Nanobody variants against a SpoVG family protein from Devosia

The target is a SpoVG family protein from Devosia, possibly one domain of it, with the sequence: MRVIQTHLMAPSGHRTGHTCLGFFDLELSSNVRLYKIALLRMRDGRFRSVAPYAGKNLAATFSPALAERITALALDAFGEHAHAA

The starting binder is a 124-residue nanobody: QVQLVESGGGLVQAGGSLRLSCAASERISSFKTFGWFRQAPGKEREFVAAIYLVFNLADYADSVKGRFTISRDNNKNTISLQMNSLKPEDTAVYYCAAAKRILLYLTPEKFDHWGQGTQVTVSS

Residues are numbered sequentially along each chain, not by an antibody scheme. The structures, and every verdict on whether binding improves, weakens or holds, are computed rather than measured.

CDR2 sits on a hydrophobic patch, with binder F55 among target L8, L21, L39, F47, L75 and F78. In the same loop, Y52 touches target F47, L57 lies against target L21 and R41, and the A58 backbone hydrogen-bonds to that arginine. From CDR3, I102 meets target L75, F78 and G79, L104 rests on target F47 and L75, and Y105 hydrogen-bonds to target E68. CDR1 places K32 against target G79.

The first variant, K32->Y, replaces the binder lysine resting on target G79. The calculation disfavors it, and the starting design remains the incumbent. No reliable pose emerges, so a poor fit for the rigid ring beside this target loop is only a guess.

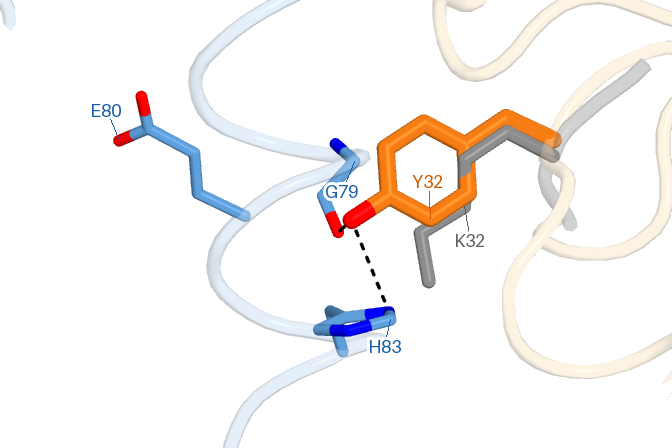
K32->Y near target G79, E80 and H83, with the old side chain gray, the new one orange and target residues blue. Throughout, dashed lines are the polar contacts of just the one model drawn; the text counts only contacts that most of the models share.

Y105->F removes the hydroxyl from the binder tyrosine that hydrogen-bonds to target E68. This variant is disfavored. Its placement is uncertain, but a wholly nonpolar ring probably makes a poor neighbor for a carboxylate.

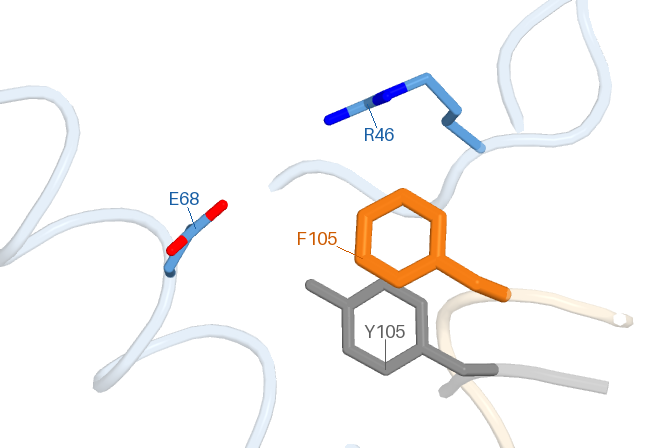
Y105->F with target R46 and E68.

F55->Y adds a hydroxyl to the binder ring lying among target L8, L21, L39, F47, L75 and F78. The incumbent is favored over it. The new contacts cannot be trusted, though burying a hydroxyl among these hydrocarbon side chains would likely cost it water without supplying a partner.

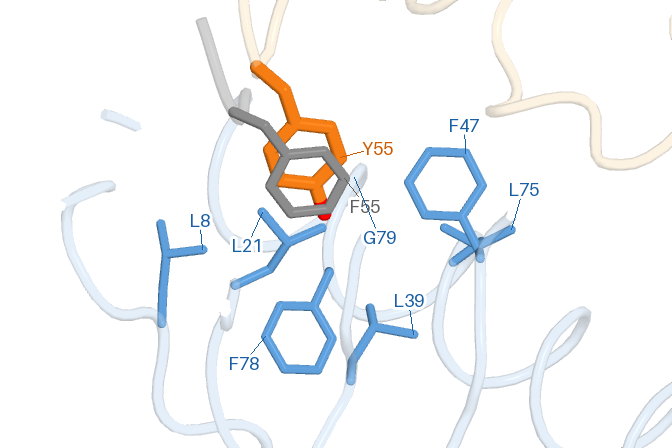
F55->Y among target L8, L21, L39, F47, L75 and F78.

F55->M offers the same hydrophobic cluster a flexible, nonpolar chain. It is also disfavored, and yields no dependable pose. Taken with the tyrosine result, this suggests that the site needs the flat shape of phenylalanine as well as its hydrophobicity.

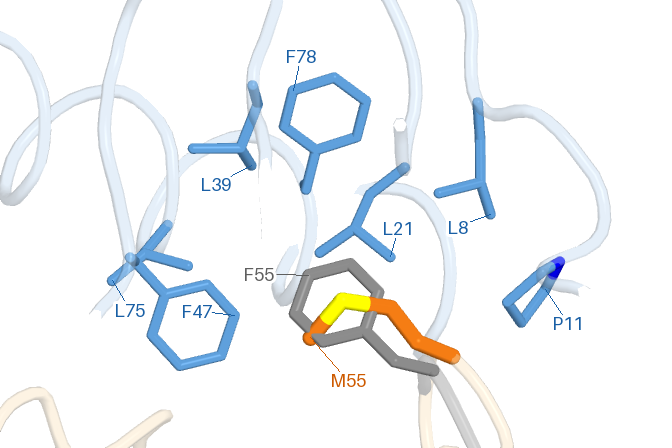
F55->M among target L8, L21, L39, F47, L75 and F78.

T107->D changes a CDR3 residue with no lasting target contact. The calculation favors it, and it becomes the incumbent. Binder D107 makes no steady contact either, but binder R101 gains a salt bridge to target D76. The effect may be indirect, with the aspartate shifting how the loop presents its arginine.

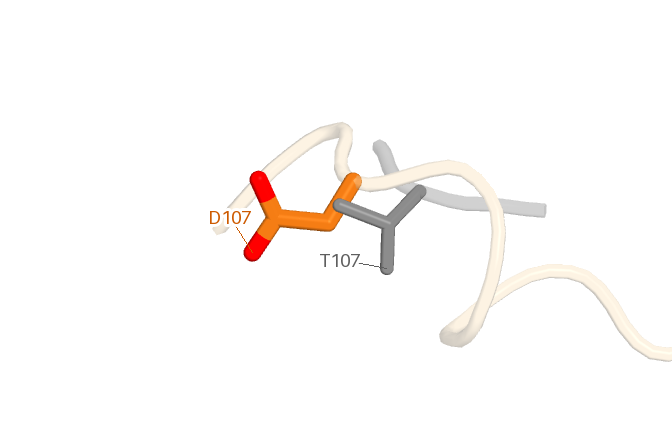
T107->D, with no target residue near enough to draw.

On this background, Y105->L replaces a tyrosine that both hydrogen-bonds to and leans on target E68. It is strongly disfavored, and the binder cannot be placed with confidence. Like phenylalanine, leucine offers the glutamate nothing polar, which may account for both results.

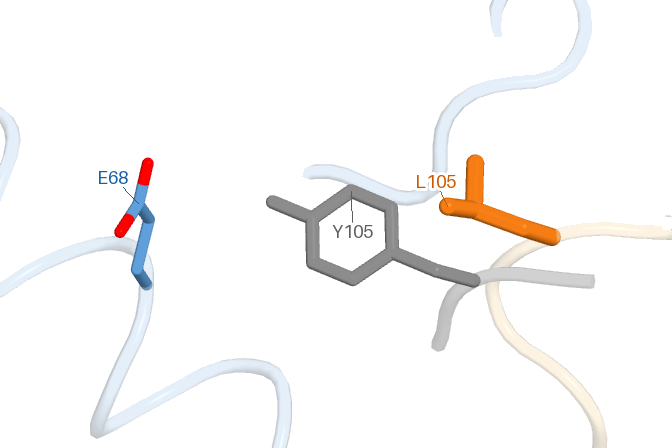
Y105->L beside target E68.

I102->N puts an amide where the binder isoleucine touches target L75, F78 and G79. The variant is favored and is carried forward. N102 still touches target L75 and hydrogen-bonds to the backbones of target L75 and F78. Binder K32 trades a hydrogen bond to the backbone of target G79 for one to that of F78, and gains a salt bridge to target E80. Binder V54 picks up target F78, while binder F55 loses target F47. A target helix gives way to a loop here, probably leaving backbone carbonyls that an amide can satisfy and isoleucine cannot.

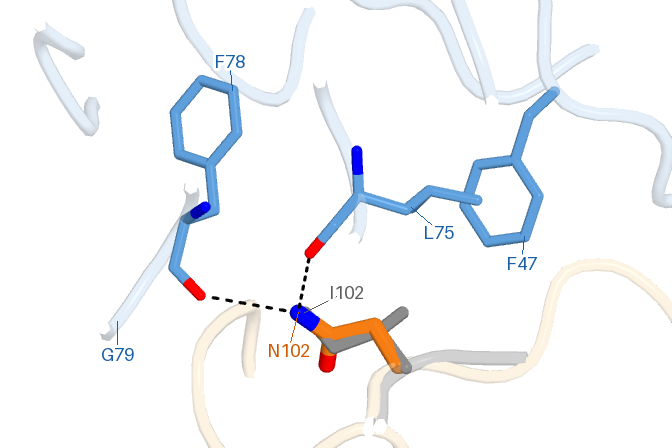
I102->N with target F47, L75, F78 and G79.

N102->D turns the amide bonded to the backbones of target L75 and F78 into a carboxylate. The calculation disfavors this heavily and finds no credible pose. Since the shape hardly changes, the likely causes are the lost hydrogen-bond donor and a negative charge near target D76 and E80.

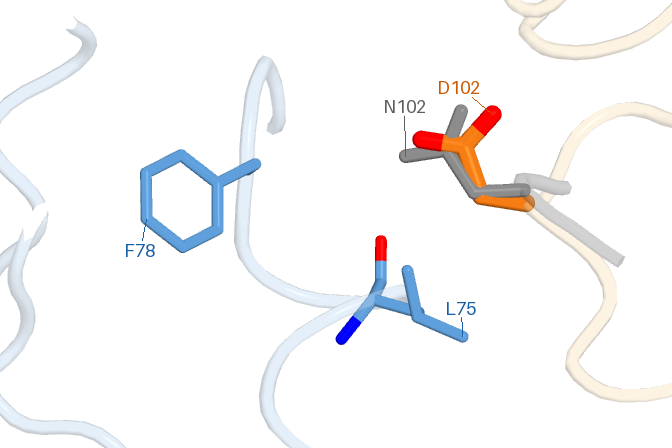
N102->D with target L75 and F78.

The next variant pairs Y52->W with D112->E. Binder Y52 rests on target F47, while binder D112 has no persistent contact. The pair is favored, and both replacements enter the incumbent. W52 stays on target F47, E112 remains unengaged, and binder D59 loses its packing against target R41. The broader indole may cover the phenylalanine better, but neither replacement is tested alone, so the credit cannot be assigned.

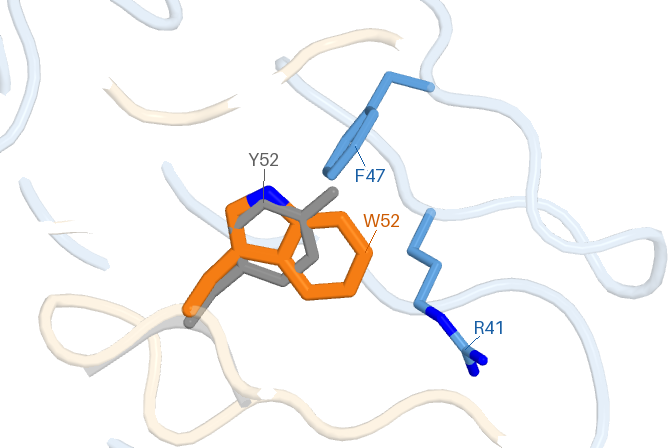
Y52->W with target R41 and F47.

L104->S shortens the binder side chain spanning target F47 and L75. The calculation is about indifferent, and the incumbent stays. Serine only grazes those two residues, and binder Y105 loses its hydrogen bond to target E68. The contacts do not explain why these losses cost so little.

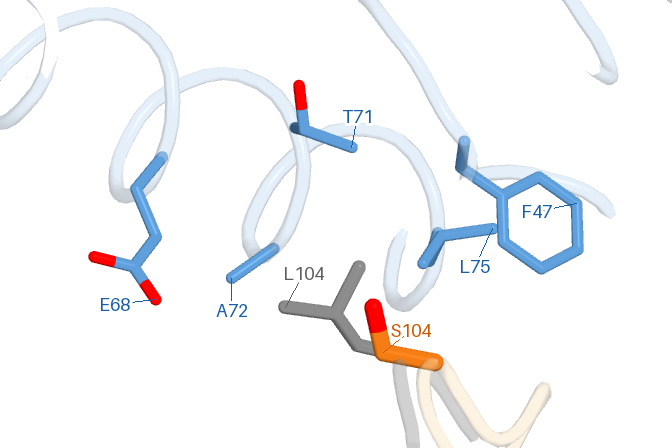
L104->S near target F47, E68 and L75.

W52->N and L104->V together shrink two binder residues on target F47, the second of which also touches target L75. The combination is disfavored by a wide margin, with no trustworthy pose. Because serine is tolerated at 104, suspicion falls on losing the ring at 52, although this variant cannot separate the two.

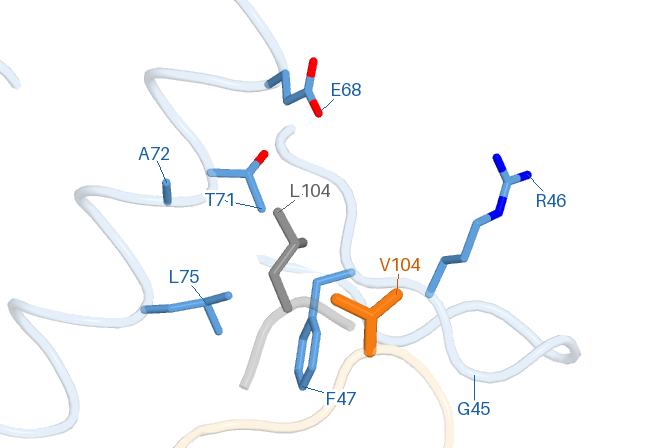
L104->V near target F47, T71, A72 and L75.

Y105->R exchanges the binder's hydrogen-bond partner for target E68 for a positive side chain. It is neither favored nor disfavored, and is not kept. Despite the opposite charges, arginine forms no stable target contact, and binder V54 slips off target G79. The hydrogen bond appears dispensable when the replacement is long and polar.

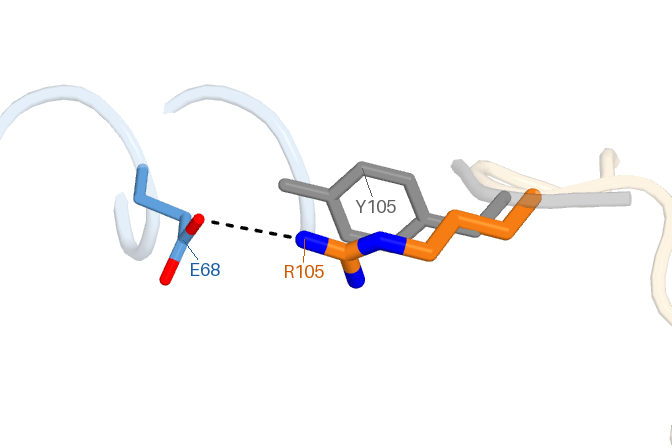
Y105->R beside target E68.

A99->S is then combined with Y105->R. Binder A99 has no regular target contact, and binder Y105 bonds to target E68. The result is roughly level with the incumbent, which stands. S99 finds no steady partner and R105 only brushes the glutamate, so the added hydroxyl seems to contribute little.

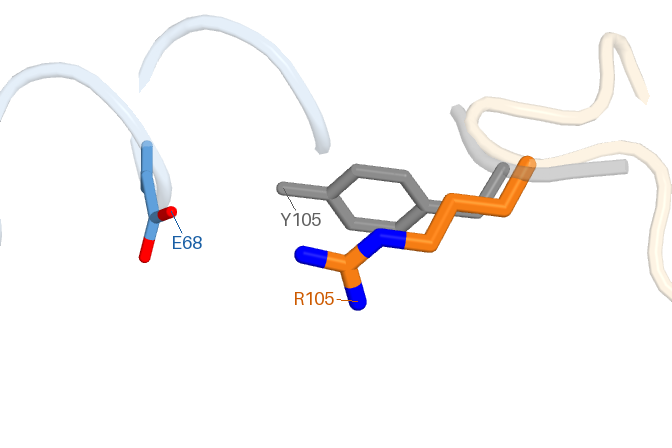
Y105->R in the paired variant, with target E68.

L57->F comes with L103->R. Binder L57 now lies across target L21, R41 and F47, while binder L103 lightly touches target F47 and L75. The calculation strongly disfavors the pair and leaves its pose unresolved. The ring might crowd the target strands, or the arginine might bring charge too near the hydrophobic patch.

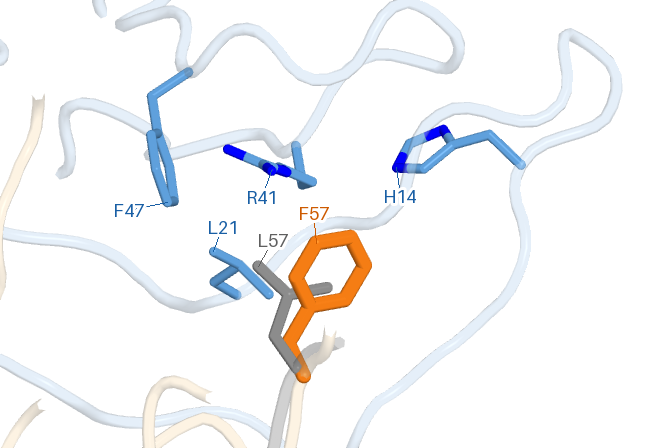
L57->F with target H14, L21, R41 and F47.

N102->Y places a large ring where the binder amide bonds to the backbones of target L75 and F78. The incumbent is favored by far. No convincing complex is predicted, but tyrosine's donor group probably sits too far out to reproduce asparagine's bonds.

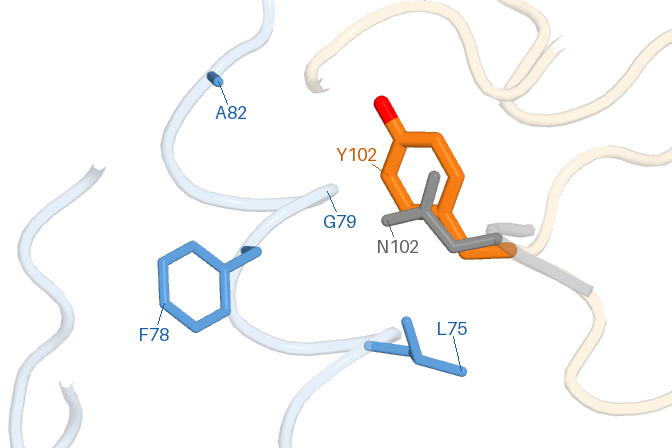
N102->Y with target L75, F78, G79 and A82.

L57->R and Y105->S alter the binder leucine on target L21, R41 and F47 and the tyrosine bonded to target E68. This variant is sharply disfavored and has no reliable pose of its own. Arginine at 57 could repel target R41 and give up hydrophobic contact, though the short serine may share the blame.

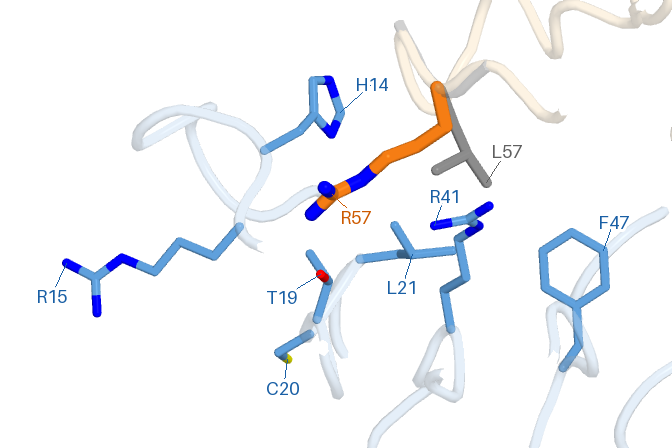
L57->R, laid onto the earlier design's pose, near target H14, R15, L21, R41 and F47.

K32->S trims the binder lysine that bonds to the backbone of target F78 and pairs with target E80. The calculation shows no real preference, so lysine stays. Serine skims target G79, binder V54 loses its contact with that glycine, and binder N102 loses its bond to target F78. These interactions may be exposed enough for water to replace them cheaply, in which case the earlier trouble with tyrosine at 32 would reflect its bulk.

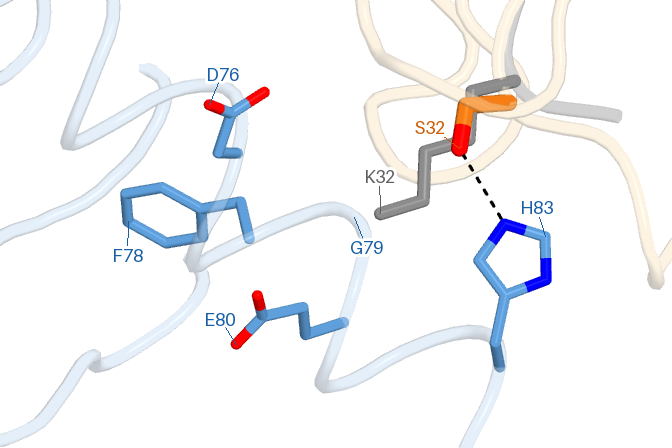
K32->S near target F78, G79 and E80.

W52->V swaps the binder indole on target F47 for a small branched side chain. It is strongly disfavored, and its position on the target is unclear. As a lone replacement, it supports the inference that this site needs the reach and surface of an aromatic ring.

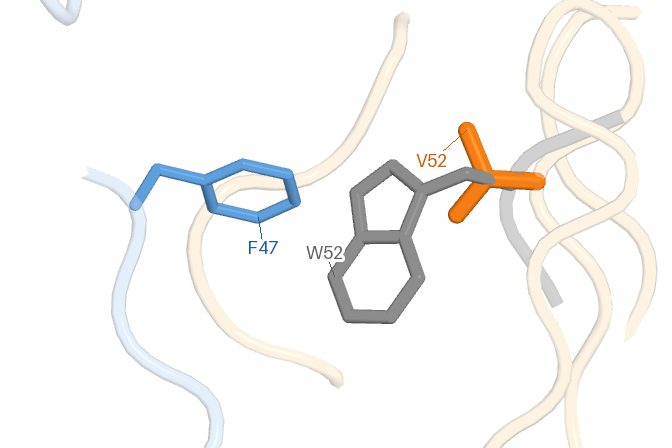
W52->V beside target F47.

Y105->K puts a flexible amine in place of the phenol bonded to target E68. It comes out about even, leaving the incumbent unchanged. Lysine holds no lasting target contact and, like arginine, is probably tolerated because it can remain solvated.

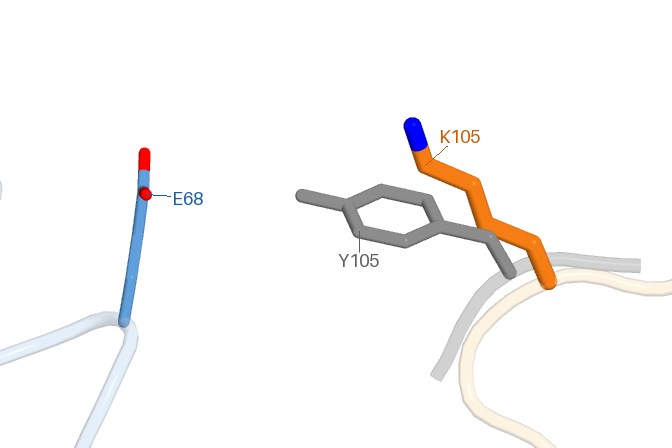
Y105->K beside target E68.

The best design overall carries Y52->W, I102->N, T107->D and D112->E. The calculation strongly favors it over the start, with moderate confidence in the predicted interface. Its sequence is: QVQLVESGGGLVQAGGSLRLSCAASERISSFKTFGWFRQAPGKEREFVAAIWLVFNLADYADSVKGRFTISRDNNKNTISLQMNSLKPEDTAVYYCAAAKRNLLYLDPEKFEHWGQGTQVTVSS

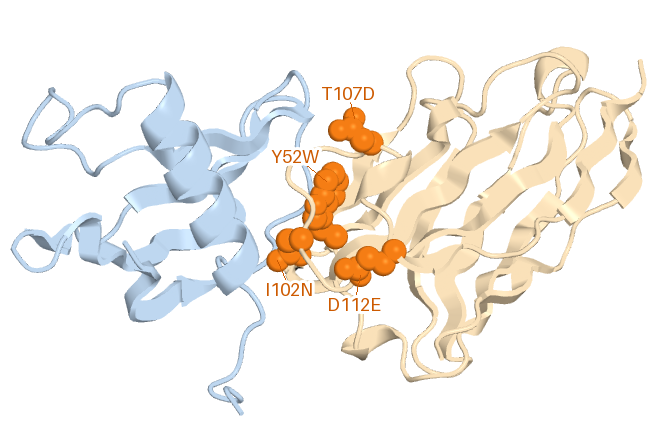
The final complex, with the target pale blue, the binder pale orange and side chains that differ from the start as orange spheres.

The predictions favor a binder that covers this target's hydrophobic patch with CDR2. That means phenylalanine at 55 against target L8, L21, L39, L75 and F78, and an aromatic at 52 on target F47, with binder V54 alongside. Leucine is the safest choice at 57, although its alternatives appear only in paired replacements.

Around that core, they favor a short neutral donor, asparagine, at binder 102 to meet the backbone of target L75 and F78. Aspartate at binder 107 is favored too, and coincides with a salt bridge from binder R101 to target D76. The final model also pairs binder D59 with target R41. Binder positions 32 and 104 each accept serine without gain, and 105 accepts tyrosine, arginine or lysine.

For predicted binding, the binder choices to avoid are tyrosine or methionine at 55, a small side chain at 52, an acid or a large ring at 102, tyrosine at 32, and a purely hydrophobic residue at 105.